# Designing a minibinder against a bacterial short subunit dehydrogenase

Target sequence: MAAAHEKLGRLEVVVNNAGYGLFGMVEEITEQQLRDQMETNLFGAFWVTQAVLPIMRAQGSGHIVQISSIGGVAAFPSFGGYHASKWALEGFSDALAQEVAGAGIKVTLVEPGGFSTDWAGSSGVHADPNPVYDQVREATAARLGNARYAEASGAGAALLRIVDAENPPLRVLFGTEPIEIIEPLYAQRLKT

Starting binder sequence: MPEFDDVSPDDARLLLLLPKAAWRPGEERTIAIVSSPRLIDRLEALFEAAERDEDVPPGAFSFVRRGNVFTLRLSPLSEEEIERVFRALARRAR

Modelled complex:
């Protein structure tokens, strides 16, 4: 630990980009599938964050960038285990940002729409389907079949503003589609 | 353990934007990226190739990989030199 700290010297930015998708209704996923999801998407970020905080505190500066998802602030059928892991990352990081603001350490959650990655391909983990959910699964697939990829040029400009900002935002959504989903959802939650 | 073969071309481009965003003209900056082994392999290969590129100033960056952590030290370069490095990286990221 000390030798690694001395070798690294200063550390201006740490990016936590560990994660994968878990596809299945809450009834379909196994306990082990959920545990594995949490291990990667939450605990991976936790261990790295905990290791770098003493370094950044000694510097009086640093920026922790968590690659989250729109699925960390909204939830949809077929992704309950994935949502659990990303919502936990969001809550953990929200608390952290408040804890370390006085130390000159910045925290940013990057929330891509997820449509620029191979969510449904061989990279994801899929639970065994239960036929009781076939109609829900078909409806969900139809919505995803109209998915659009995030615009690469917009993502670049957003990232430049995050790292360059003296007071970067806690959360950055990539693309207009996530905003169109989030605003009505949270407006509805406030009414209920 | 599930495989971490979830890297797409868009994911690699996103992670290249982070060093570009962190690189300040005339300043040394250090960035650590924690990701899947497959993405870190690709980042390592890209920066190894860019090191040999004619458009990349000698000593423009250095890097080390330890497991799933890729650490990149960015040298103090001019804005023009930084853009040349990222054009070289972008060509190789396709």
């Amino acid at each position: 630990m000390a030798a690694a700290h001395e070798k690294l010297g200063r550390l201006e930015v740490v990016v936590n980009n560990a994660g994968y998708g878990l596809f299945g209704m809450v009834e379909e996923i196994t306990e082990q599938q959920l545990r594995d999801q949490m291990e990667t998407n939450l605990f991976g970020a936790f261990w790295v964050t905990q290791a770098v905080l003493p370094i950044m505190r000694a510097q009086g500066s640093g920026h922790i960038v968590q690659i989250s998802s729109i699925g960390g602030v909204a939830a949809f059928p077929s992704f309950g285990g994935y949502h659990a892991s990303k919502w936990a990352l969001e809550g953990f990081s929200d608390a952290l940002a408040q804890e370390v603001a006085g130390a000159g350490i910045k925290v940013t959650l990057v929330e891509p729409g997820g449509f620029s990655t191979d969510w449904a391909g061989s990279s994801g983990v899929h639970a065994d389907p239960n036929p009781v959910y076939d109609q829900v699964r078909e409806a969900t697939a139809a919505r995803l079949g109209n998915a659009r990829y995030a615009e690469a040029s917009g993502a670049g400009a957003a990232l430049l503003r995050i790292v360059d900002a003296e007071n970067p935002p806690l959360r950055v959504l990539f693309g207009t589609e996530p905003i169109e989903i989030i605003e009505p959802l949270y407006a509805q939650r406030l009414k209920t | 353990m599930p495989e971490f073969d979830d890297v797409s071309p868009d994911d690699a481009r996103l992670l290249l934007l982070l060093p570009k965003a962190a690189w300040r003209p005339g300043e040394e900056r250090t960035i650590a990226i924690v990701s899947s082994p497959r993405l870190i392999d690709r980042l390592e290969a890209l920066f190894e190739a860019a090191e040999r590129d004619e458009d990349v100033p000698p000593g423009a960056f250095s890097f080390v990989r330890r497991g799933n952590v890729f650490t990149l030290r960015l040298s103090p370069l001019s804005e023009e030199e930084i853009e040349r490095v990222f054009r070289a990286l972008a060509r190789r990221a396709r």

All structures and effects described here come from comparing computationally predicted interfaces, and none is measured.

## The pairing strand and nearby loops

Variant 1 carries the binder replacements Ala32→Pro and Ile33→Ala. Originally, the backbone of Ala32 hydrogen-bonds with target Val13 and Val15, while Ile33 rests against Val15. The pair is predicted to be severely damaging, and no reliable binding arrangement emerges. Proline lacks the amide hydrogen needed for strand pairing and alanine offers less hydrophobic surface, so either could be responsible.

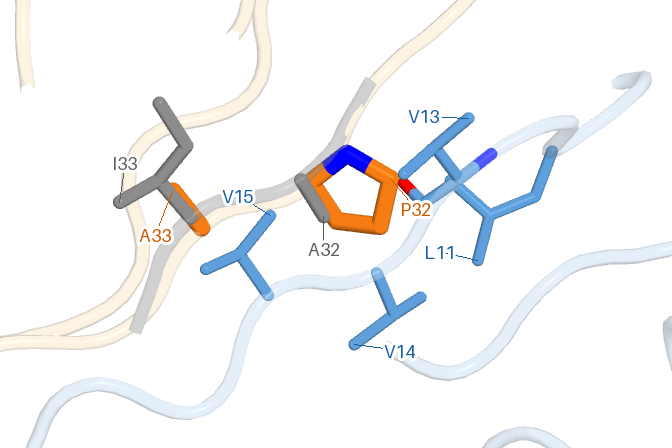
Ala32→Pro and Ile33→Ala overlaid on the earlier pose near target Val13 and Val15, with old side chains gray, new ones orange and target residues blue. These views use one predicted model apiece and draw its polar contacts as dashes; the text follows the consensus of the predictions, so the two can differ.

Variant 2 combines Ser35→Ala with Arg66→Ala. Ser35 hydrogen-bonds to the side chain and backbone of target Asn17, and Arg66 lies near the similarly charged target Lys7. It ranks worse than the incumbent, the best design so far. The binder moves, Ala35 only grazes Asn17, and Ala66 makes no lasting contact. Losing the serine hydroxyl may outweigh any relief from repulsion.

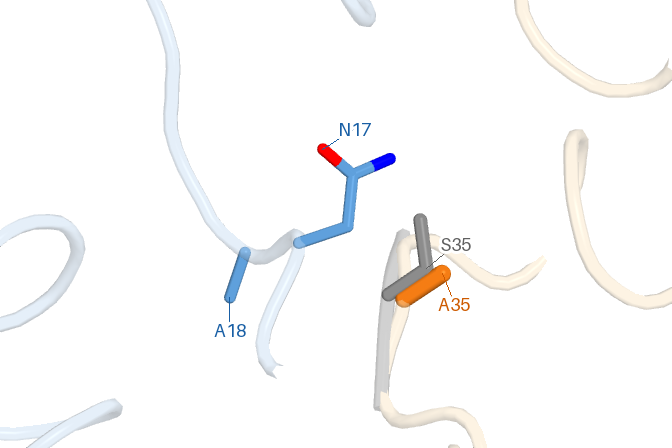
Ser35→Ala beside target Asn17 and Ala18.

In variant 3, Ser35→Ala accompanies Asp10→Arg, at a loop position without a persistent target contact. Predicted binding is much weaker. The binder repositions and Arg10 meets target Phe115, which evidently does not offset the missing hydroxyl or a possible cost of reversing the charge.

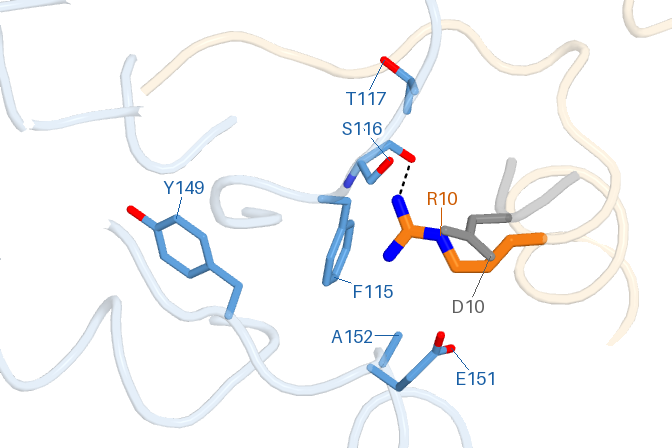
Asp10→Arg near target Phe115, Ser116 and Thr117.

Variant 4 introduces Glu3→Arg and Asp11→His. Glu3 stays clear of the target, and Asp11 brushes target Thr117. Both are predicted to be tolerated. In an adjusted pose, His11 rests on Thr117 while Arg3 remains free, suggesting that this extra contact is worth little.

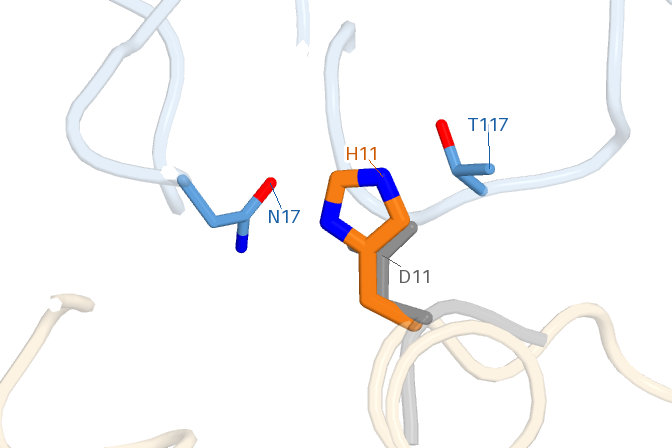
Asp11→His with target Asn17 and Thr117.

Variant 5 applies Ala32→Gly and Ile33→Ser to the strand residues that meet target Val13 and Val15. It ranks far worse, with no dependable placement of the binder. Flexible glycine may loosen the strand, and polar serine is a poor partner for valine.

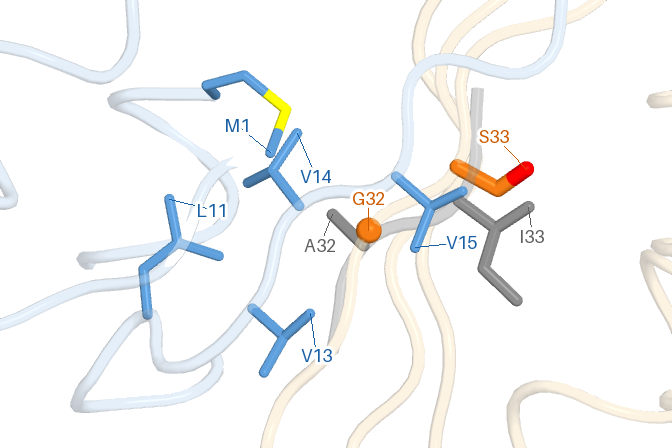
Ala32→Gly and Ile33→Ser near target Val13, Val14 and Val15.

Variant 6 makes Asp5→Trp, in a loop not engaging the target there, and Arg66→Lys, near target Lys7. The ranking is essentially unchanged. Neither new side chain holds a contact, which may explain the indifference. The binder also moves and Ser35 loses its bond to the target Asn17 backbone, so that bond appears dispensable.

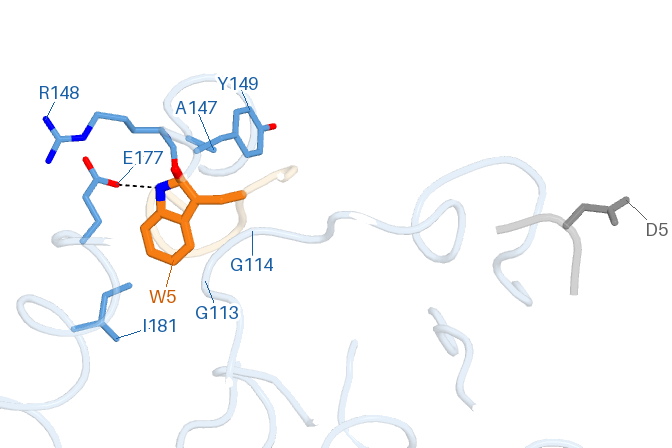
Asp5→Trp, with the old binder overlaid on the new pose, near target Arg148, Tyr149 and Glu177.

Variant 7 pairs Ala32→Leu, at the backbone link to target Val13 and Val15, with Arg66→Gln, removing the charge beside target Lys7. These replacements are predicted to be tolerated. Leu32 preserves strand pairing and reaches target Met1, Leu11 and Val14, while Gln66 skims target Ala4. There seems to be room at position 32, but no gain. The starting design remains the incumbent.

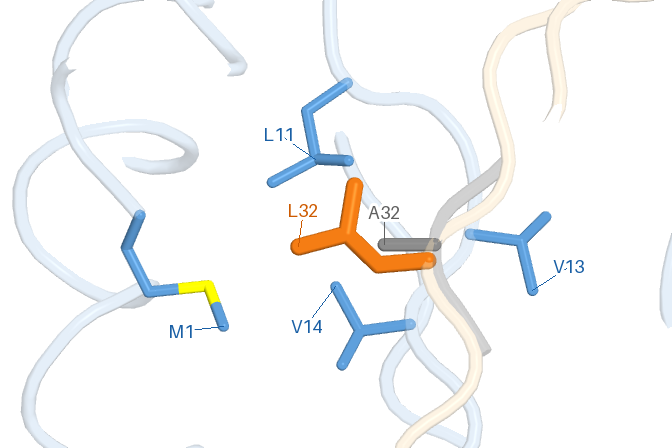
Ala32→Leu among target Met1, Leu11, Val13 and Val14.

## The first helix and the flanks of the sheet

Variant 8 contains Phe4→Met and Leu18→Phe. Phe4 has no settled contact, whereas Leu18, in the binder's first helix, lies against target Val15 and Leu159. The pair is predicted to strengthen binding and becomes the incumbent. In the altered pose, Met4 meets target Trp119, and Phe18 keeps the leucine's partners while adding target Ile67, though Ser35 loses its bond to the Asn17 backbone. The ring plausibly fills this hydrophobic pocket better, but Met4 may contribute too.

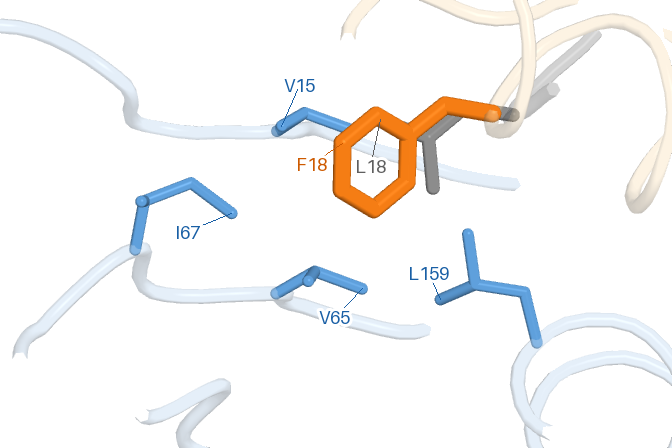
Leu18→Phe among target Val15, Val65, Ile67 and Leu159.

Variant 9 introduces Arg29→Tyr and Arg66→Tyr. In the incumbent, these arginines touch target Glu12 and Ala3, respectively. It is predicted to bind much worse. Tyr29 adds contact with target Val13, and Tyr66 with Ala4 and Lys7, but the binder is displaced and its Arg24 loses a hydrogen bond to the target Val163 backbone. Removing positive charge beside Glu12, or accommodating the rings, may cost more than the new surface returns.

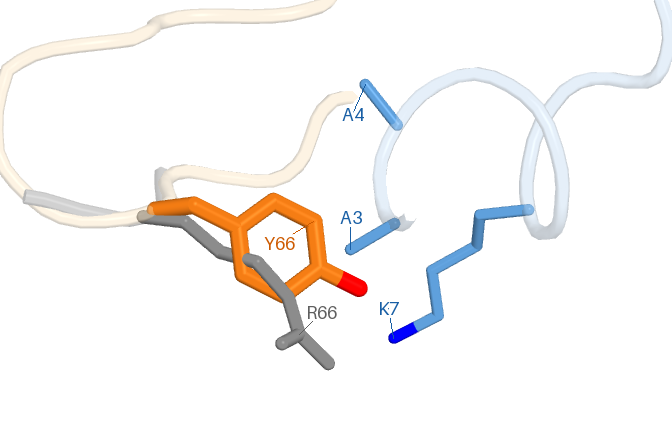
Arg66→Tyr beside target Ala3, Ala4 and Lys7.

Variant 10 makes Asp5→Glu and Ile33→Thr. Asp5 now hydrogen-bonds to target His126, and Ile33 covers target Val15. The combination ranks far worse. As the binder moves, Glu5 loses the bond and Thr33 scarcely reaches Val15. This fits the other results for smaller residues at position 33, although none isolates that position.

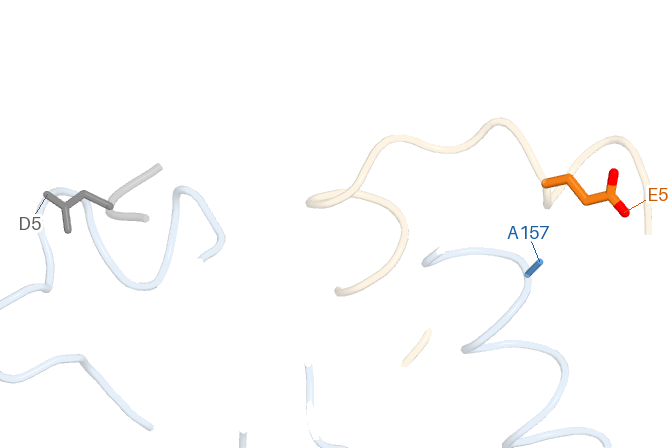
Asp5→Glu, with the old binder overlaid on the new pose, near target Ala157.

Variant 11 places Thr30→Val and Ala32→Val in the pairing strand. Thr30 touches target Leu8, Arg10 and Leu11, and both residues make backbone bonds to the target strand. The effect is predicted to be strongly damaging. Pairing survives and Val32 reaches target Met1, Leu11 and Val14, but the binder resettles and Val30 loses Arg10 and Leu11. Since leucine was tolerated at position 32, valine's branching close to the backbone may be the difficulty.

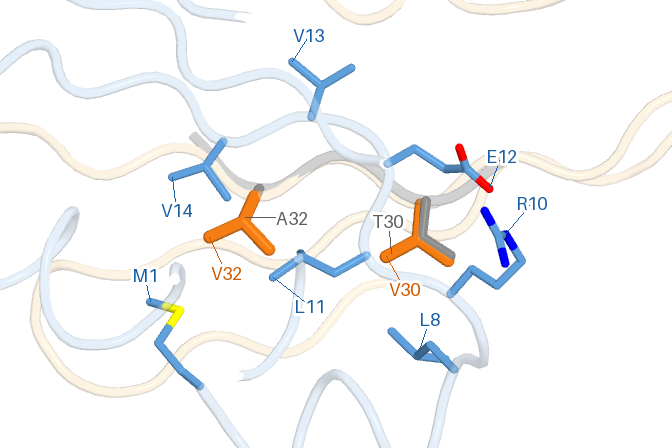
Thr30→Val and Ala32→Val along target Met1, Leu8 and Arg10 through Val14.

Variant 12 combines Glu3→Arg, at a free loop position, with Phe18→Ala, removing the ring from target Val15, Ile67 and Leu159. Predicted binding weakens. The binder changes position, Arg3 brushes target Trp119, and Ala18 retains only a faint contact with Val15. Because Glu3→Arg was tolerated earlier, the emptied pocket is the likelier cause.

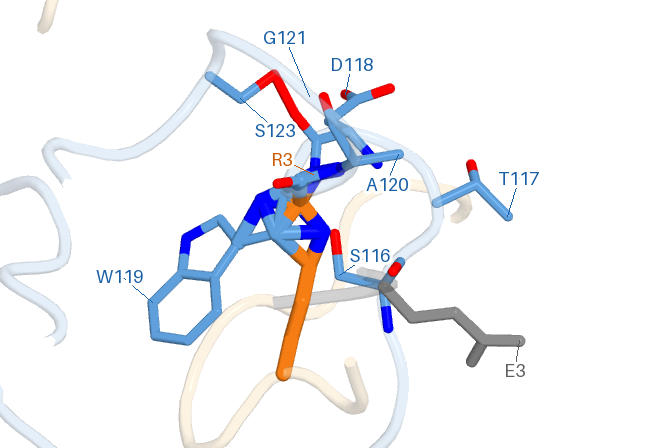
Glu3→Arg, with the old binder overlaid on the new pose, near target Asp118, Trp119 and Ala120.

Variant 13 carries Asp5→Thr and Arg29→His, replacing the partners of target His126 and Glu12. It ranks much worse. In the rearranged complex, Thr5 is disengaged, although His29 hydrogen-bonds to Glu12. Histidine is mostly neutral, so weaker attraction to the glutamate could matter, as could the lost His126 bond.

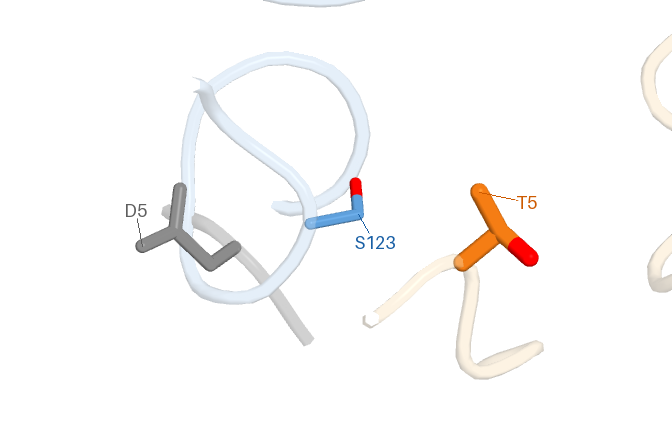
Asp5→Thr, with the old binder overlaid on the new pose, near target Ser123.

## The helix face and the beginning of the strand

Variant 14 makes Leu14→Phe and Thr30→Val. In the incumbent, Leu14 only skims target Ser116 and Ala152, while Thr30 lies against target Leu8, Arg10 and Leu11. The pair is predicted to be advantageous, and this becomes the incumbent. Phe14 engages target Ile67 and Phe174, and Val30 keeps the threonine's contacts. The binder also resettles, bringing its Pro9 to target Asn17 and Pro112, and its Asp10 to the target Trp119 backbone. Fuller hydrophobic burial by the ring is a plausible explanation.

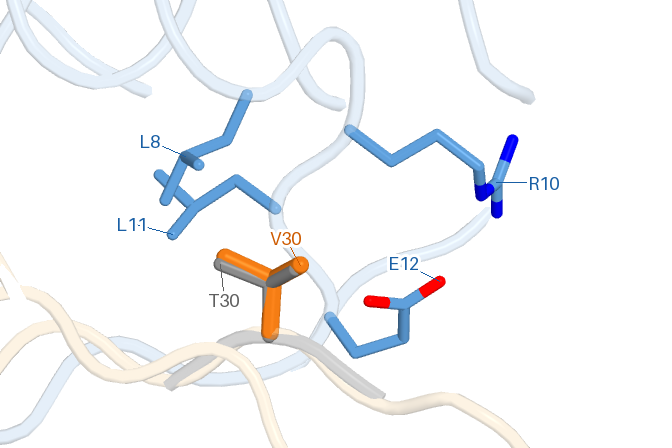
Thr30→Val beside target Leu8, Arg10, Leu11 and Glu12.

Variant 15 combines Val30→Thr, beside target Leu8, Arg10 and Leu11, with Ser62→Glu, at a position away from the target. Predicted binding hardly changes. Thr30 adds a hydrogen bond to the Arg10 backbone, Glu62 grazes Leu8, and binder Asp10 loses its bond to Trp119. The similar shapes of threonine and valine probably make them interchangeable here.

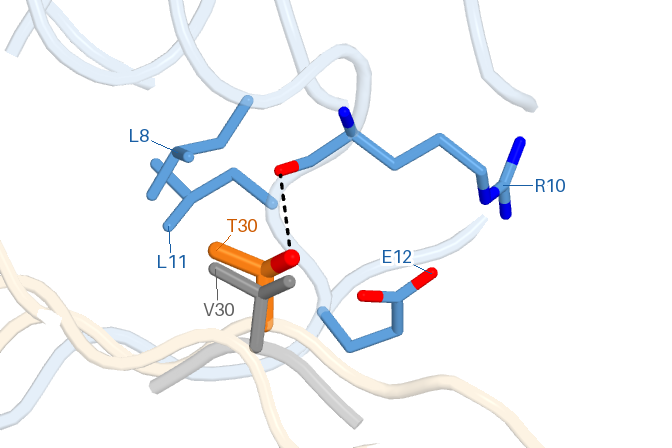
Val30→Thr beside target Leu8, Arg10, Leu11 and Glu12.

Variant 16 makes the same Val30→Thr replacement together with Lys20→Arg, at an unengaged helix position. It ranks level with the incumbent. Thr30 retains the valine's contacts, and Arg20 just reaches target Leu160. Both reversions point to Phe14 as the main source of the gain in variant 14.

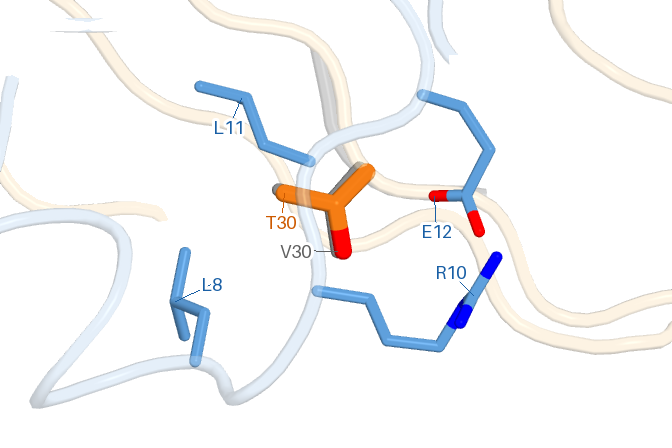
Val30→Thr with target Leu8 and Arg10 through Glu12.

Variant 17 introduces Phe18→Leu and Ala32→Val. Phe18 now contacts target Val15, Val65, Ile67 and Leu159, while Ala32 touches target Met1 and pairs with the strand. It is predicted to bind far worse. Leu18 reaches only Val13 and Val15. Val32 adds Leu11 and Val14, but the binder moves and Val30 loses its backbone bond with target Val13. An underfilled pocket and a crowded strand may both contribute.

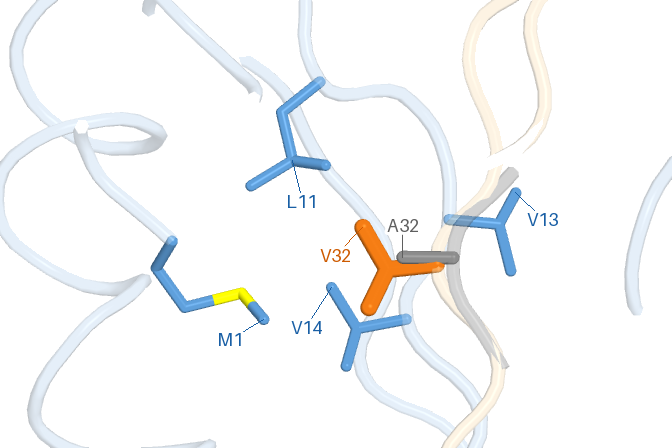
Ala32→Val among target Met1, Leu11, Val13 and Val14.

## What the target asks of a binder

The best design is variant 14, carrying Phe4→Met, Leu14→Phe, Leu18→Phe and Thr30→Val. It ranks far better than the start, and its interface is predicted with confidence.

Final binder sequence: MPEMDDVSPDDARFLLLFPKAAWRPGEERVIAIVSSPRLIDRLEALFEAAERDEDVPPGAFSFVRRGNVFTLRLSPLSEEEIERVFRALARRAR

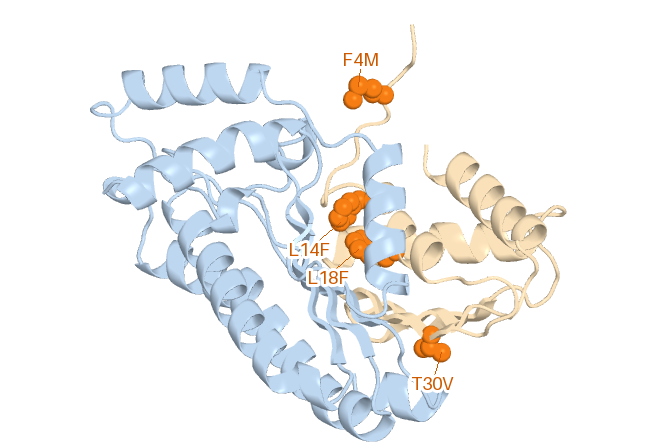
The final complex, with the target pale blue, the binder pale orange and side chains that differ from the start as orange spheres.

The predictions favor a binder strand, residues 30 to 34, whose backbone pairs with target Glu12 through Asn17. Position 30 accepts valine or threonine, position 32 alanine or leucine, and position 33 appears to need a substantial hydrophobic side chain against target Val15. On the helix, they favor phenylalanine at 14 and 18, covering target Val15, Val65, Ile67, Leu159 and Phe174.

With less certainty, they favor keeping binder Arg29 beside target Glu12, Ser35 beside target Asn17, and Asp5 once the helix carries Phe18. Binder positions 3, 11, 20 and 62 seem permissive, and 66 accepts lysine or glutamine.

The predictions discourage proline, glycine or valine at binder position 32, small or polar residues at 33, and shrinking Phe18, although each was tested alongside another replacement. Added contacts alone do not ensure a better ranking, particularly when the strand pairing or the filled hydrophobic pocket is disturbed.